# Reading an Antibody Interface on a Viral Structural Protein

## The two sequences and the site

Target, a putative structural protein from a viral metagenome: MDVVKKMIRRHEEYRETVYLDTEEIPTGGWGHAFHVGSKLPMDIWEQIFEYDFNLHADEFCKFKERFHLNTNAARDAALIDMMFCMGASRLRKFVKMITALVLEDYQTAADEILDSDFGRTHKNRAAELAGIMRTGKL

Starting binder, an antibody Fv with a heavy-chain and a light-chain variable domain: VH: QVQLVQSGAEVKKPGASVKVSCKASGYTFTSYTIHWVRQAPGQGLEWMGETDYSGRHTTYNEKFKGKATMTRDTSTSTAYMELSSLRSEDTAVYYCTIEDDDTDALAYWGQGTLVTVSS VL: DIVMTQTPLSLSVTPGQPASISCRSSQSLGGLPEFIPLEWYLQKPGQSPKLLIYKASNRASGVPDRFSGSGSGTDFTLKISRVEAEDVGVYYCFQNLYRPPTFGQGTKLEIK

Predicted structure:
């Protein structure tokens, strides 16, 4: 079985990027096809999630250090959730919220989450995150 | 030294599409956002959209939703912008630019790609 | 959309003299100078734009100290203390706080 796997990997050649194969099918890794509607097992989706989460959690650590925030674990979770949604560049431009965070004014920070483009386009998510920000509890 | 090198000028007919490339070199990318800016002949600068390193956070100027598609290939450090259903008013120079995470500003610019749409 | 209004739209300056360009936003760009996402760019003839000023008042790397930026809220200013021939081009202000980010209409600087 290991000999067969080595032979297949040699023939399929690894590609870290998704590309269109000769039949216009999105393809990546060792010949994996990504049709619209393709399914993968949960454990593979979990690995993809862990990759995406770690990228954004690392960006949050830089964000927290950059602004010298004293947020607790619950408030950090809310900010990581926002980082995952909008990315580091947009979060760093969230000036009114950041100003409130620096001043440890978590009521104002929560209000700014609600009164933002994020708050208007993600109402339920923003309401939950603002609650966490306001109370410091999950 | 950071360099952004864009693909060459294109001449297209109305209704066609075009894909402009932007290859980054000399920059250590751990996290960056690529923006696209256009400049019609004799006109000012107009922001078109942005996409981040992860590819998860792509935002378009509403004016260009459905017209532009912004993608990237991290293995080659190359960003792409595809313009569909080209019209004469799409004639412009198209710039890629990188938002530097120290300044949060558009610190590095490509040389621009002229796209001309004529019948 | 946030409108960035530059004045003047054209400026003709004798070498060695000062120049001043104003940029006004249709909405406030916020309070603390450290966070104001207001930038100035210079596009020299035939070239790509280049960053001059970020966060309203910080000079980008390699920008001569004769360039300075100031302002807050809705009113921002770029000053050139002594204009040189190499300063010819079009100057743009840019806000990146509100979506979509927007440029001013540009100010063309020429030498008399």
């Amino acid at each position: 079985m290991d000999v067969v796997k080595k032979m297949i990997r040699r023939h399929e050649e690894y590609r870290e990027t998704v590309y269109l194969d000769t039949e216009e099918i999105p393809t990546g890794g060792w010949g994996h096809a990504f049709h619209v509607g393709s399914k993968l097992p949960m454990d593979i989706w979990e690995q993809i999630f862990e990759y995406d989460f770690n990228l954004h959690a690392d960006e949050f650590c830089k964000f927290k250090e950059r602004f010298h925030l004293n947020t607790n674990a619950a408030r950090d979770a809310a900010l990581i959730d926002m980082m995952f949604c909008m990315g580091a560049s947009r979060l760093r431009k969230f000036v009114k919220m950041i100003t409130a965070l620096v001043l440890e004014d978590y009521q104002t920070a929560a209000d700014e989450i609600l009164d933002s483009d994020f708050g208007r386009t993600h109402k339920n998510r923003a309401a939950e995150l603002a609650g966490i920000m306001r109370t410091g509890k999950l | 030294q950071v360099q952004l090198v864009q693909s060459g000028a294109e001449v297209k007919k109305p209704g066609a599409s075009v894909k402009v490339s932007c290859k980054a070199s000399g920059y250590t990318f751990t996290s960056y956002t690529i923006h696209w800016v256009r400049q019609a002949p004799g006109q000012g600068l107009e922001w078109m959209g942005e996409t981040d390193y992860s590819g998860r956070h792509t935002t378009y100027n509403e004016k260009f939703k459905g017209k532009a598609t912004m993608t990237r290939d991290t293995s080659t450090s190359t960003a792409y912008m595809e313009l569909s259903s080209l019209r004469s008013e799409d004639t412009a120079v198209y710039y890629c630019t990188i938002e530097d995470d120290d300044t949060d500003a558009l610190a590095y610019w490509g040389q621009g790609t002229l796209v001309t749409v004529s019948s | 959309d946030i409108v960035m209004t530059q004045t003047p739209l054209s400026l003709s300056v004798t070498p060695g003299q000062p120049a001043s360009i104003s940029c006004r936003s249709s909405q406030s760009l916020g309070g603390l100078p450290e966070f104001i996402p207001l930038e100035w760019y210079l596009q020299k003839p035939g070239q790509s734009p280049k960053l001059l000023i970020y966060k309203a008042s910080n000079r980008a790397s390699g920008v001569p100290d004769r360039f300075s930026g100031s302002g807050s809220g809705t009113d921002f200013t770029l000053k050139i203390s002594r204009v040189e021939a190499e300063d010819v081009g079009v100057y743009y202000c840019f806000q990146n706080l509100y979506r979509p980010p927007t440029f001013g209409q540009g100010t063309k600087l020429e030498i008399k």

Every structure and every binding effect described here is a computer prediction; none has been measured in a laboratory. Residues are numbered straight along each chain as shown, so the numbers differ from the usual antibody schemes.

The site on the target is mostly helical. One stretch, from M83 to V102, supplies much of it, and D52, H56, R66, F67 and D117 sit around it, with T17 in a loop at the edge. Two features stand out. Target R66, R90, R92, K93 and K96 make much of the surface positively charged, while target F67, F84, V95, I98 and V102 offer greasy patches between those charges. The target's own acids, D52 and D117, are the exceptions.

In the starting design, the heavy chain covers the D52 and H56 side and reaches R66, S89, R92 and K93 with its CDR-H3 loop. The light chain lies over R90 and the helix from K93 to T99.

Each round below makes one or more swaps in the best design so far, called the reference. A swap set is carried forward only if it is expected to improve on that reference. Try to guess each answer before reading it.

## Heavy-chain loops CDR-H2 and CDR-H3

Q: Round 1 makes the swap R56Y in heavy-chain CDR-H2, trading a long positive side chain for an aromatic one. What happens to predicted affinity?

A: It is expected to leave affinity about the same, so the starting design remains the reference. Heavy-chain R56 packs against target D52 and F84 and forms a salt bridge with D52. Y56 has no charge to offer D52, but it still packs there and on F84, and it adds contact with target H56. The broad aromatic ring probably makes up for the lost charge pairing. Elsewhere, light-chain F35 loses its contact with target I98.

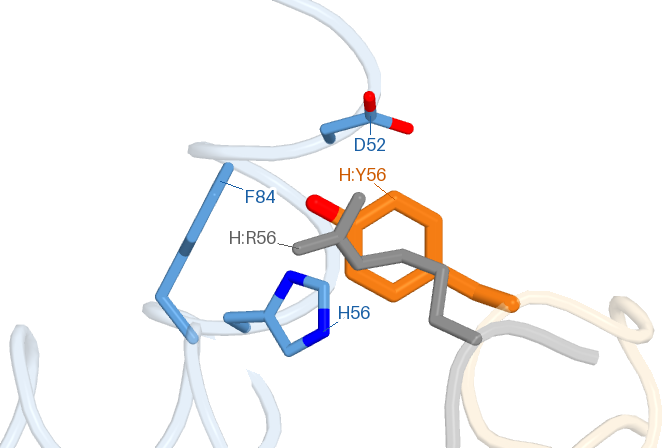
Close-up of heavy-chain R56Y with target D52, H56 and F84; the old side chain is gray, the new one orange and the target's residues blue. These views use one predicted model apiece and draw its polar contacts as dashes; the text goes by what most predictions agree on, which may be fewer bonds.

Q: Round 2 turns to heavy-chain CDR-H3 with the swap D101Q, which removes a negative charge but keeps a polar side chain. Does the charge matter here?

A: Apparently not much: predicted affinity barely moves, and the reference stays as it was. The one contact listed for heavy-chain D101 is a hydrogen bond from its backbone to target R66, and Q101 makes the same bond. Since the backbone does the work, the identity of the side chain may matter little.

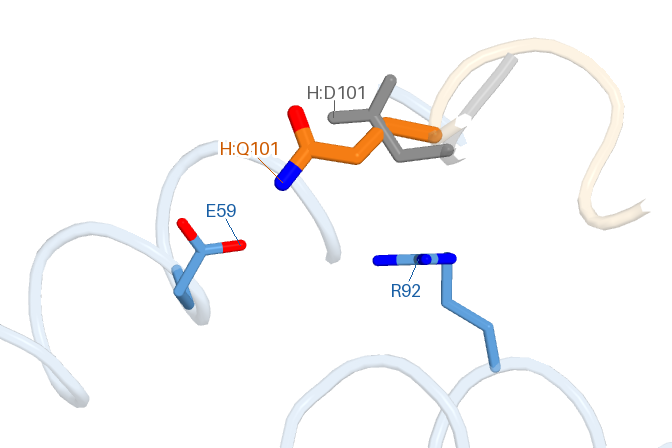
Close-up of heavy-chain D101Q with target E59 and R92.

Q: Round 3 returns to heavy-chain CDR-H2 with the swap R56N. How does a short, uncharged polar side chain fare where arginine stood?

A: This swap is expected to reduce affinity, and the reference is kept. Arginine's salt bridge with target D52 and its packing on D52 and F84 are the contacts at stake. The model does not place N56 reliably, so its own contacts cannot be read. A likely reason is size: asparagine has neither arginine's charge nor the broad surface that tyrosine brought to the same position.

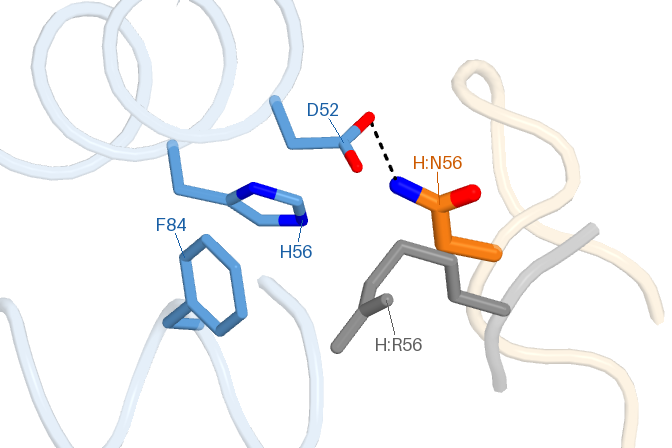
Close-up of heavy-chain R56N with target D52, H56 and F84.

Q: Round 4 makes the swap E50P, also in heavy-chain CDR-H2. What does proline do in place of glutamate?

A: Affinity is expected to fall, so E50 is retained. In the reference, heavy-chain E50 only grazes target R90, which means little direct contact is at risk. The position of P50 is too uncertain to interpret, and the contacts alone don't explain the result. Proline's rigid ring may disturb the loop, and it also removes a negative charge close to a positive target residue.

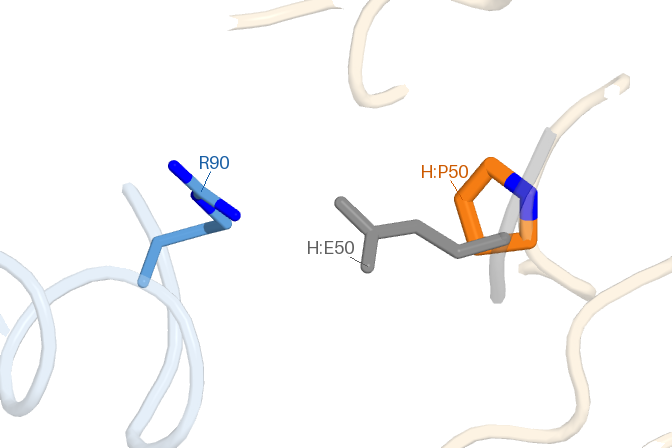
Close-up of heavy-chain E50P near target R90, with the variant laid onto the earlier design's pose.

## Light-chain loops CDR-L3 and CDR-L1

Q: Round 5 moves to light-chain CDR-L3 with the swap R99I, replacing a positive side chain with a branched greasy one. What is the effect?

A: It is expected to enhance affinity by a large margin, and the R99I design becomes the new reference. Light-chain R99 packs on target R90 even though both are positively charged. I99 keeps the packing without the like charge, and its backbone gains a hydrogen bond to target D117. Around it, heavy-chain E50 now forms a salt bridge with R90, while the backbones of light-chain S28 and N96 bond to K96 and R90. Relief of the repulsion at R90 is the simplest explanation.

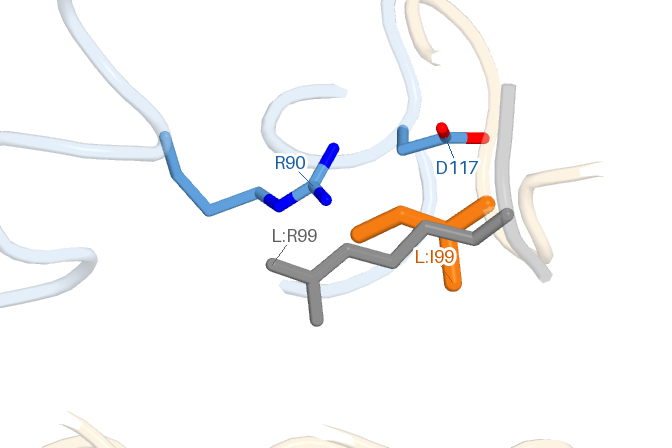
Close-up of light-chain R99I with target R90 and D117.

Q: Round 6 makes the swap Y98M next door in light-chain CDR-L3. Can a flexible, greasy side chain stand in for tyrosine?

A: Not according to the model, which expects reduced affinity; Y98 stays. Light-chain Y98 makes a hydrogen bond to target K96. M98 makes only slight contact with target D117 and R120, and backbone hydrogen bonds from light-chain S28, L32 and N96 disappear as well. Methionine is a poor hydrogen-bonding partner, which probably explains the loss at K96.

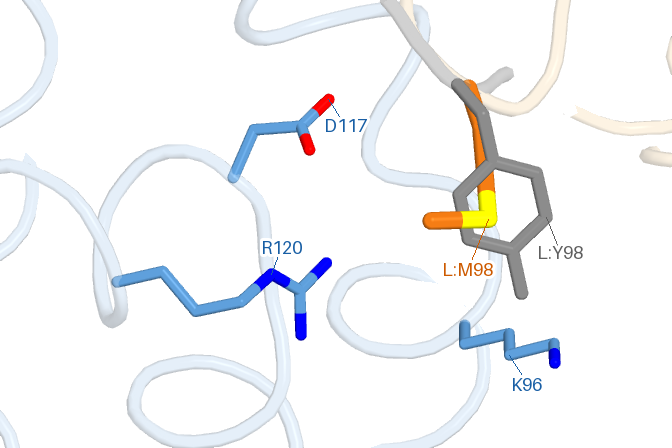
Close-up of light-chain Y98M with target K96, D117 and R120.

Q: Round 7 goes to light-chain CDR-L1 with the swap G31L, giving a bare position a sizeable greasy side chain. Does it find a place on the target?

A: It does not seem to, and affinity is expected to drop sharply. The reference is unchanged. Light-chain G31 lies lightly against target V95 and T99, whereas L31 has no lasting contact with the target at all. The neighboring L32 also loses its backbone hydrogen bond to T99. Leucine's added bulk probably doesn't fit where glycine sits close to the helix.

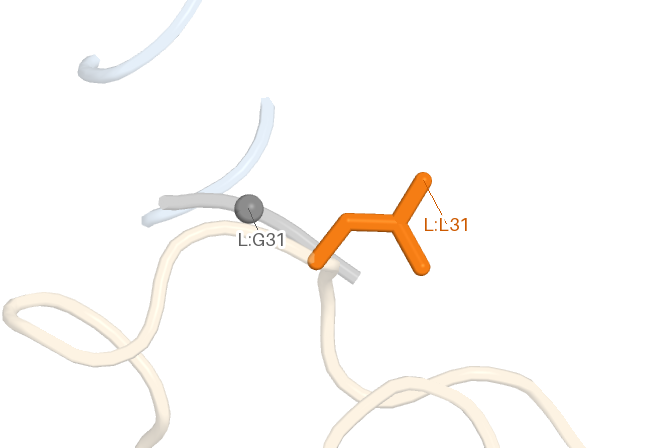
Close-up of light-chain G31L, with the old binder laid onto the new pose; no target residue is close enough to be drawn.

Q: Round 8 makes the swap L97E in light-chain CDR-L3, exchanging a greasy side chain for an acidic one. Which does this spot prefer?

A: The acid: the swap is expected to enhance affinity, and the design carrying it becomes the reference. Light-chain L97 is near many target residues, from R90 to K96 and D117, but holds none of them firmly. E97 packs on target V95 and forms a salt bridge with K96. Light-chain F35 also gains contact with V102. Pairing a negative charge with a positive one is the likely source of the gain.

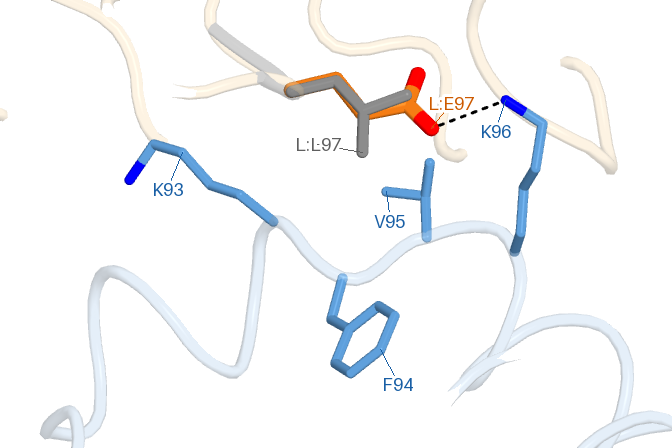
Close-up of light-chain L97E with target K93, F94, V95 and K96.

Q: Round 9 makes the swap N96D, one residue earlier in light-chain CDR-L3. Does another acid help in the same way?

A: On its own, it is expected to make little difference, so N96 remains for now. Light-chain N96 already has a hydrogen bond to target R90 and packs on K93. D96 keeps the packing and forms salt bridges with both R90 and K93. The new charge pairs may largely replace an interaction that was already adequate, rather than add a fresh one.

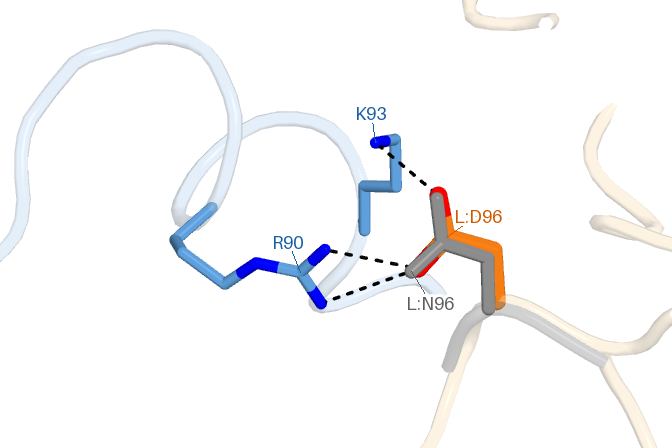
Close-up of light-chain N96D with target R90 and K93.

## Both chains at once

Q: Round 10 combines four swaps: heavy-chain I34L in CDR-H1 and R56M in CDR-H2, with light-chain F35Y in CDR-L1 and N96D in CDR-L3. What does the set do together?

A: Together they are expected to enhance affinity, and all four are carried into the new reference. Heavy-chain position 34 has no lasting target contact before or after. At position 56, arginine packs on target F84 and its side chain bonds to that residue's backbone; M56 packs on D52 and H56 instead. Light-chain Y35 keeps F67, V95 and V102 but gives up I98 and T99, and L32 loses its backbone bond to T99. D96 again pairs with R90 and K93. As N96D alone changed little, the gain may come from another swap or from the combination; the contacts can't settle which.

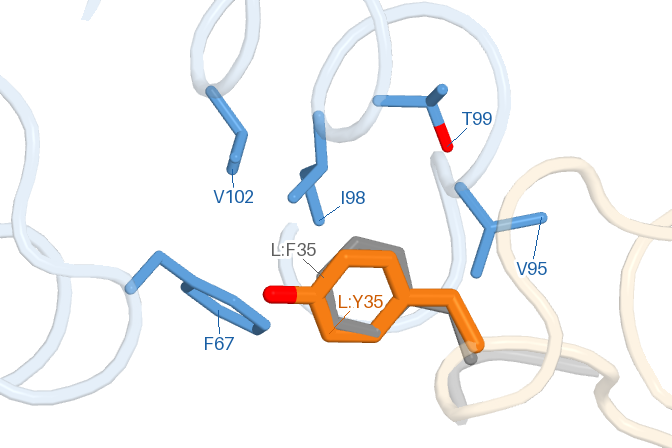
Close-up of light-chain F35Y with target F67, V95, I98, T99 and V102.

Q: Round 11 combines heavy-chain D101Y and D104R, both in CDR-H3, with light-chain P37G in CDR-L1 and P101I in CDR-L3. How does the reference compare?

A: The reference is much the stronger on prediction: the four swaps are expected to reduce affinity severely, and none is kept. Heavy-chain D104 forms salt bridges with target R66 and R92, D101 bonds to R66 through its backbone, light-chain P37 packs on V95, and P101 only brushes R90. None of the four replacements is placed with confidence. Putting a positive arginine where an acid faced two arginines is a plausible cause, but the combined test cannot prove it.

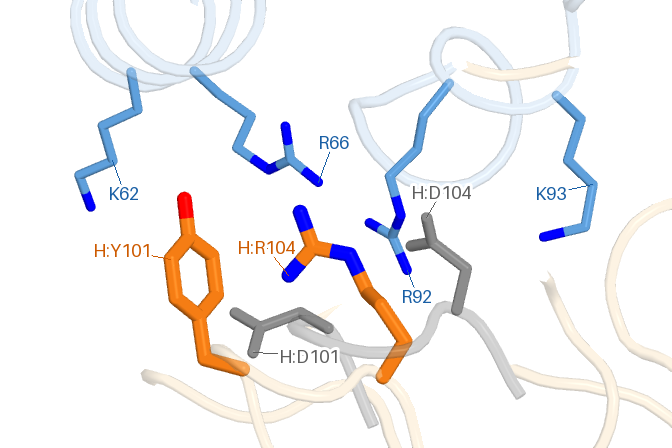
Close-up of heavy-chain D104R and D101Y with target K62, R66, R92 and K93.

Q: Round 12 changes four light-chain residues, with L32T and Y35K in CDR-L1 and D96N and Y98D in CDR-L3. Do more polar loops suit the site?

A: This set is expected to reduce affinity, and the reference holds. T32 loses the packing of L32 on target T99, and K35 merely skims V95 where Y35 covered F67, V95 and V102. N96 still bonds to R90 and packs on K93. D98 gives up the hydrogen bond to K96, though it gains a salt bridge with R120 and a side-chain bond to the backbone of D117. Heavy-chain E99 also loses its salt bridge with R92. Weaker greasy packing probably contributes, but no single swap can be blamed.

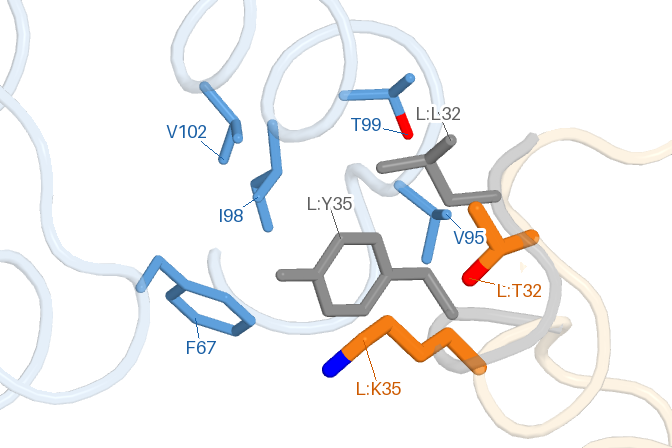
Close-up of light-chain Y35K and L32T with target F67, V95, I98, T99 and V102.

## Light-chain CDR-L1 and heavy-chain CDR-H3

Q: Round 13 makes the swap G30L in light-chain CDR-L1. What does a larger side chain do at this glycine?

A: It is expected to reduce affinity, so G30 stays. The new side chain does reach the target: L30 packs on K96, where G30 only touched K96 and V95 lightly, and L32 regains its backbone bond to T99. In exchange, light-chain E97 loses its salt bridge with K96 and S28 loses its backbone bond there. The added bulk probably disturbs better interactions with the same lysine.

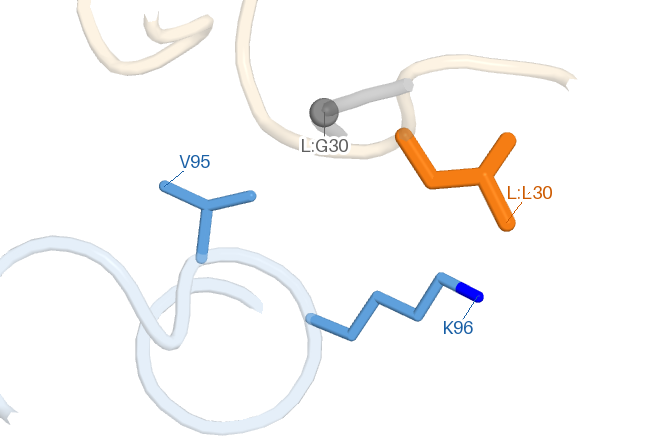
Close-up of light-chain G30L with target V95 and K96.

Q: Round 14 makes the swap E99D in heavy-chain CDR-H3. Is one acid as good as another?

A: Here the shorter acid is expected to weaken binding, and the reference keeps E99. Both side chains hydrogen-bond to target S89 and form a salt bridge with K93. E99 also pairs with R92, and D99 does not. Aspartate has the same charge on a shorter side chain, so reach is the likely difference.

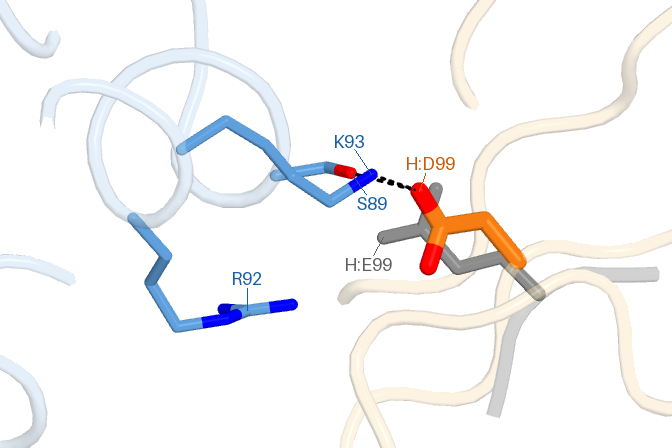
Close-up of heavy-chain E99D with target S89, R92 and K93.

Q: Round 15 makes the swap Y35L in light-chain CDR-L1. Does this position need an aromatic ring?

A: Seemingly not, since affinity is expected to stay about level; the reference remains. Y35 packs on target F67, V95 and V102. L35 keeps the first two and takes up I98 instead of V102, which light-chain L32 now covers. Either side chain offers enough greasy surface for this patch, it seems.

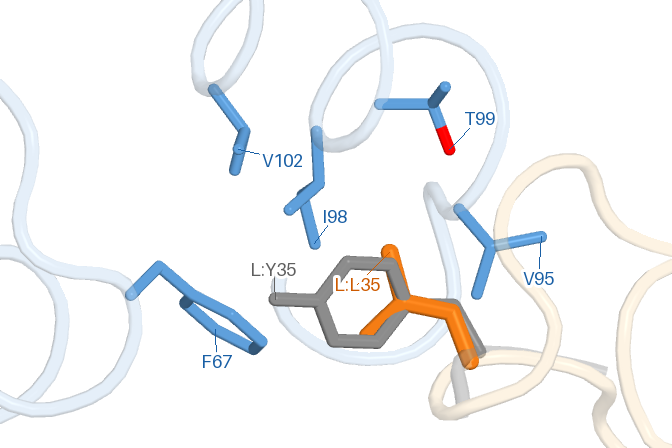
Close-up of light-chain Y35L with target F67, V95, I98, T99 and V102.

Q: Round 16 makes the swap L29I, also in light-chain CDR-L1. Does the shape of a greasy side chain matter here?

A: No clear change in affinity is expected, and L29 is retained. Both versions touch target K96 only lightly. Some hydrogen bonds appear elsewhere, from heavy-chain D73 to T17 and from the backbones of light-chain G30 and D96 to K96 and R90, yet they bring no predicted gain. The two side chains are alike in size and greasiness, which fits the result.

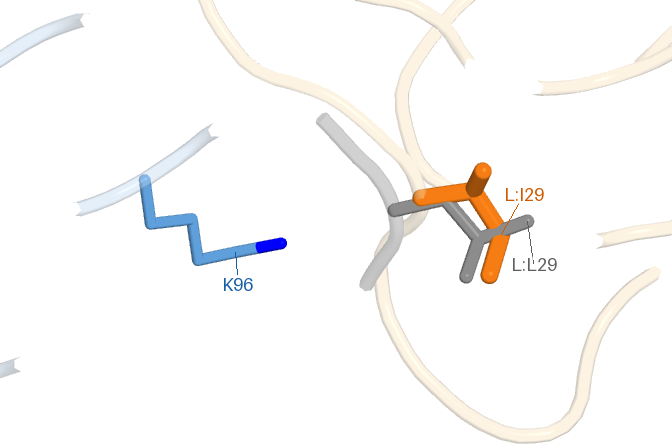
Close-up of light-chain L29I with target K96.

Q: Round 17 repeats the heavy-chain CDR-H3 swap D101Q, now in a much-changed design. Does the new setting alter the answer?

A: It does not: predicted affinity is again about the same, and D101 stays. The backbone bond to target R66 survives once more, and light-chain D96 gains a backbone bond to R90. That supports the earlier inference that the side chain at 101 matters little in this exchange.

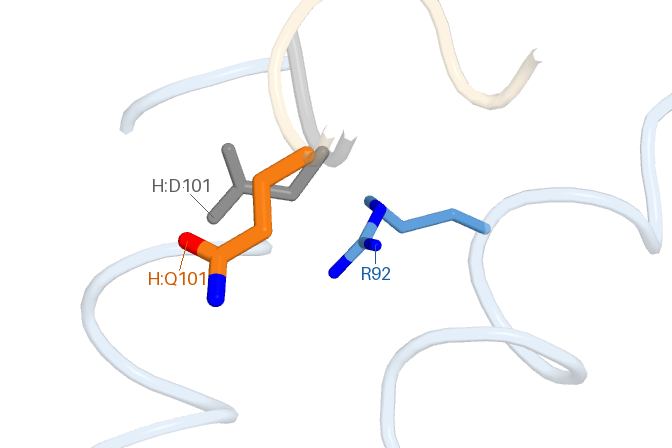
Close-up of heavy-chain D101Q with target R92.

## The whole complex

The best design overall is the reference set in round 10. It differs from the start by heavy-chain I34L and R56M and by light-chain F35Y, N96D, L97E and R99I, and it is expected to bind far more strongly than the starting design.

Final binder, heavy and light chains: VH: QVQLVQSGAEVKKPGASVKVSCKASGYTFTSYTLHWVRQAPGQGLEWMGETDYSGMHTTYNEKFKGKATMTRDTSTSTAYMELSSLRSEDTAVYYCTIEDDDTDALAYWGQGTLVTVSS VL: DIVMTQTPLSLSVTPGQPASISCRSSQSLGGLPEYIPLEWYLQKPGQSPKLLIYKASNRASGVPDRFSGSGSGTDFTLKISRVEAEDVGVYYCFQDEYIPPTFGQGTKLEIK

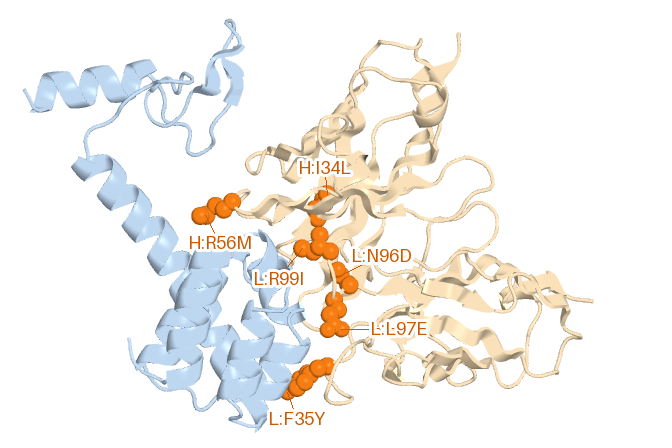
The whole final complex, with the target pale blue, the binder pale orange and the side chains that differ from the start shown as orange spheres.

## What this target wants from a binder

The predictions favor acids facing the target's positive band. Heavy-chain E99 should keep its length, because aspartate loses R92. Heavy-chain E50 pairs with R90 in the final model, and proline there is disfavored. Light-chain E97 suits K96 better than leucine does. At light-chain 96, asparagine and aspartate look interchangeable when tested alone. Heavy-chain D104 appears valuable for R66 and R92, although its replacement was tested only alongside other swaps.

Between the charges, the predictions favor greasy surface. Light-chain 35 accepts tyrosine or leucine against F67 and V95; lysine appeared only in a losing group. Light-chain I99 covers R90 without repelling it, and Y98 is preferred over methionine for its bond to K96. Heavy-chain 56 seems to want size: arginine and tyrosine are predicted to be equals, asparagine is worse, and methionine is known only from a winning group.

What to avoid is a positive side chain against R90, and probably one near R66 and R92 too. Extra bulk at light-chain G30 and G31 is also disfavored, even when it finds something to touch. Heavy-chain 101, whose backbone makes the contact, tolerates glutamine, and light-chain 29 accepts leucine or isoleucine, so changes of that kind offer little expected gain.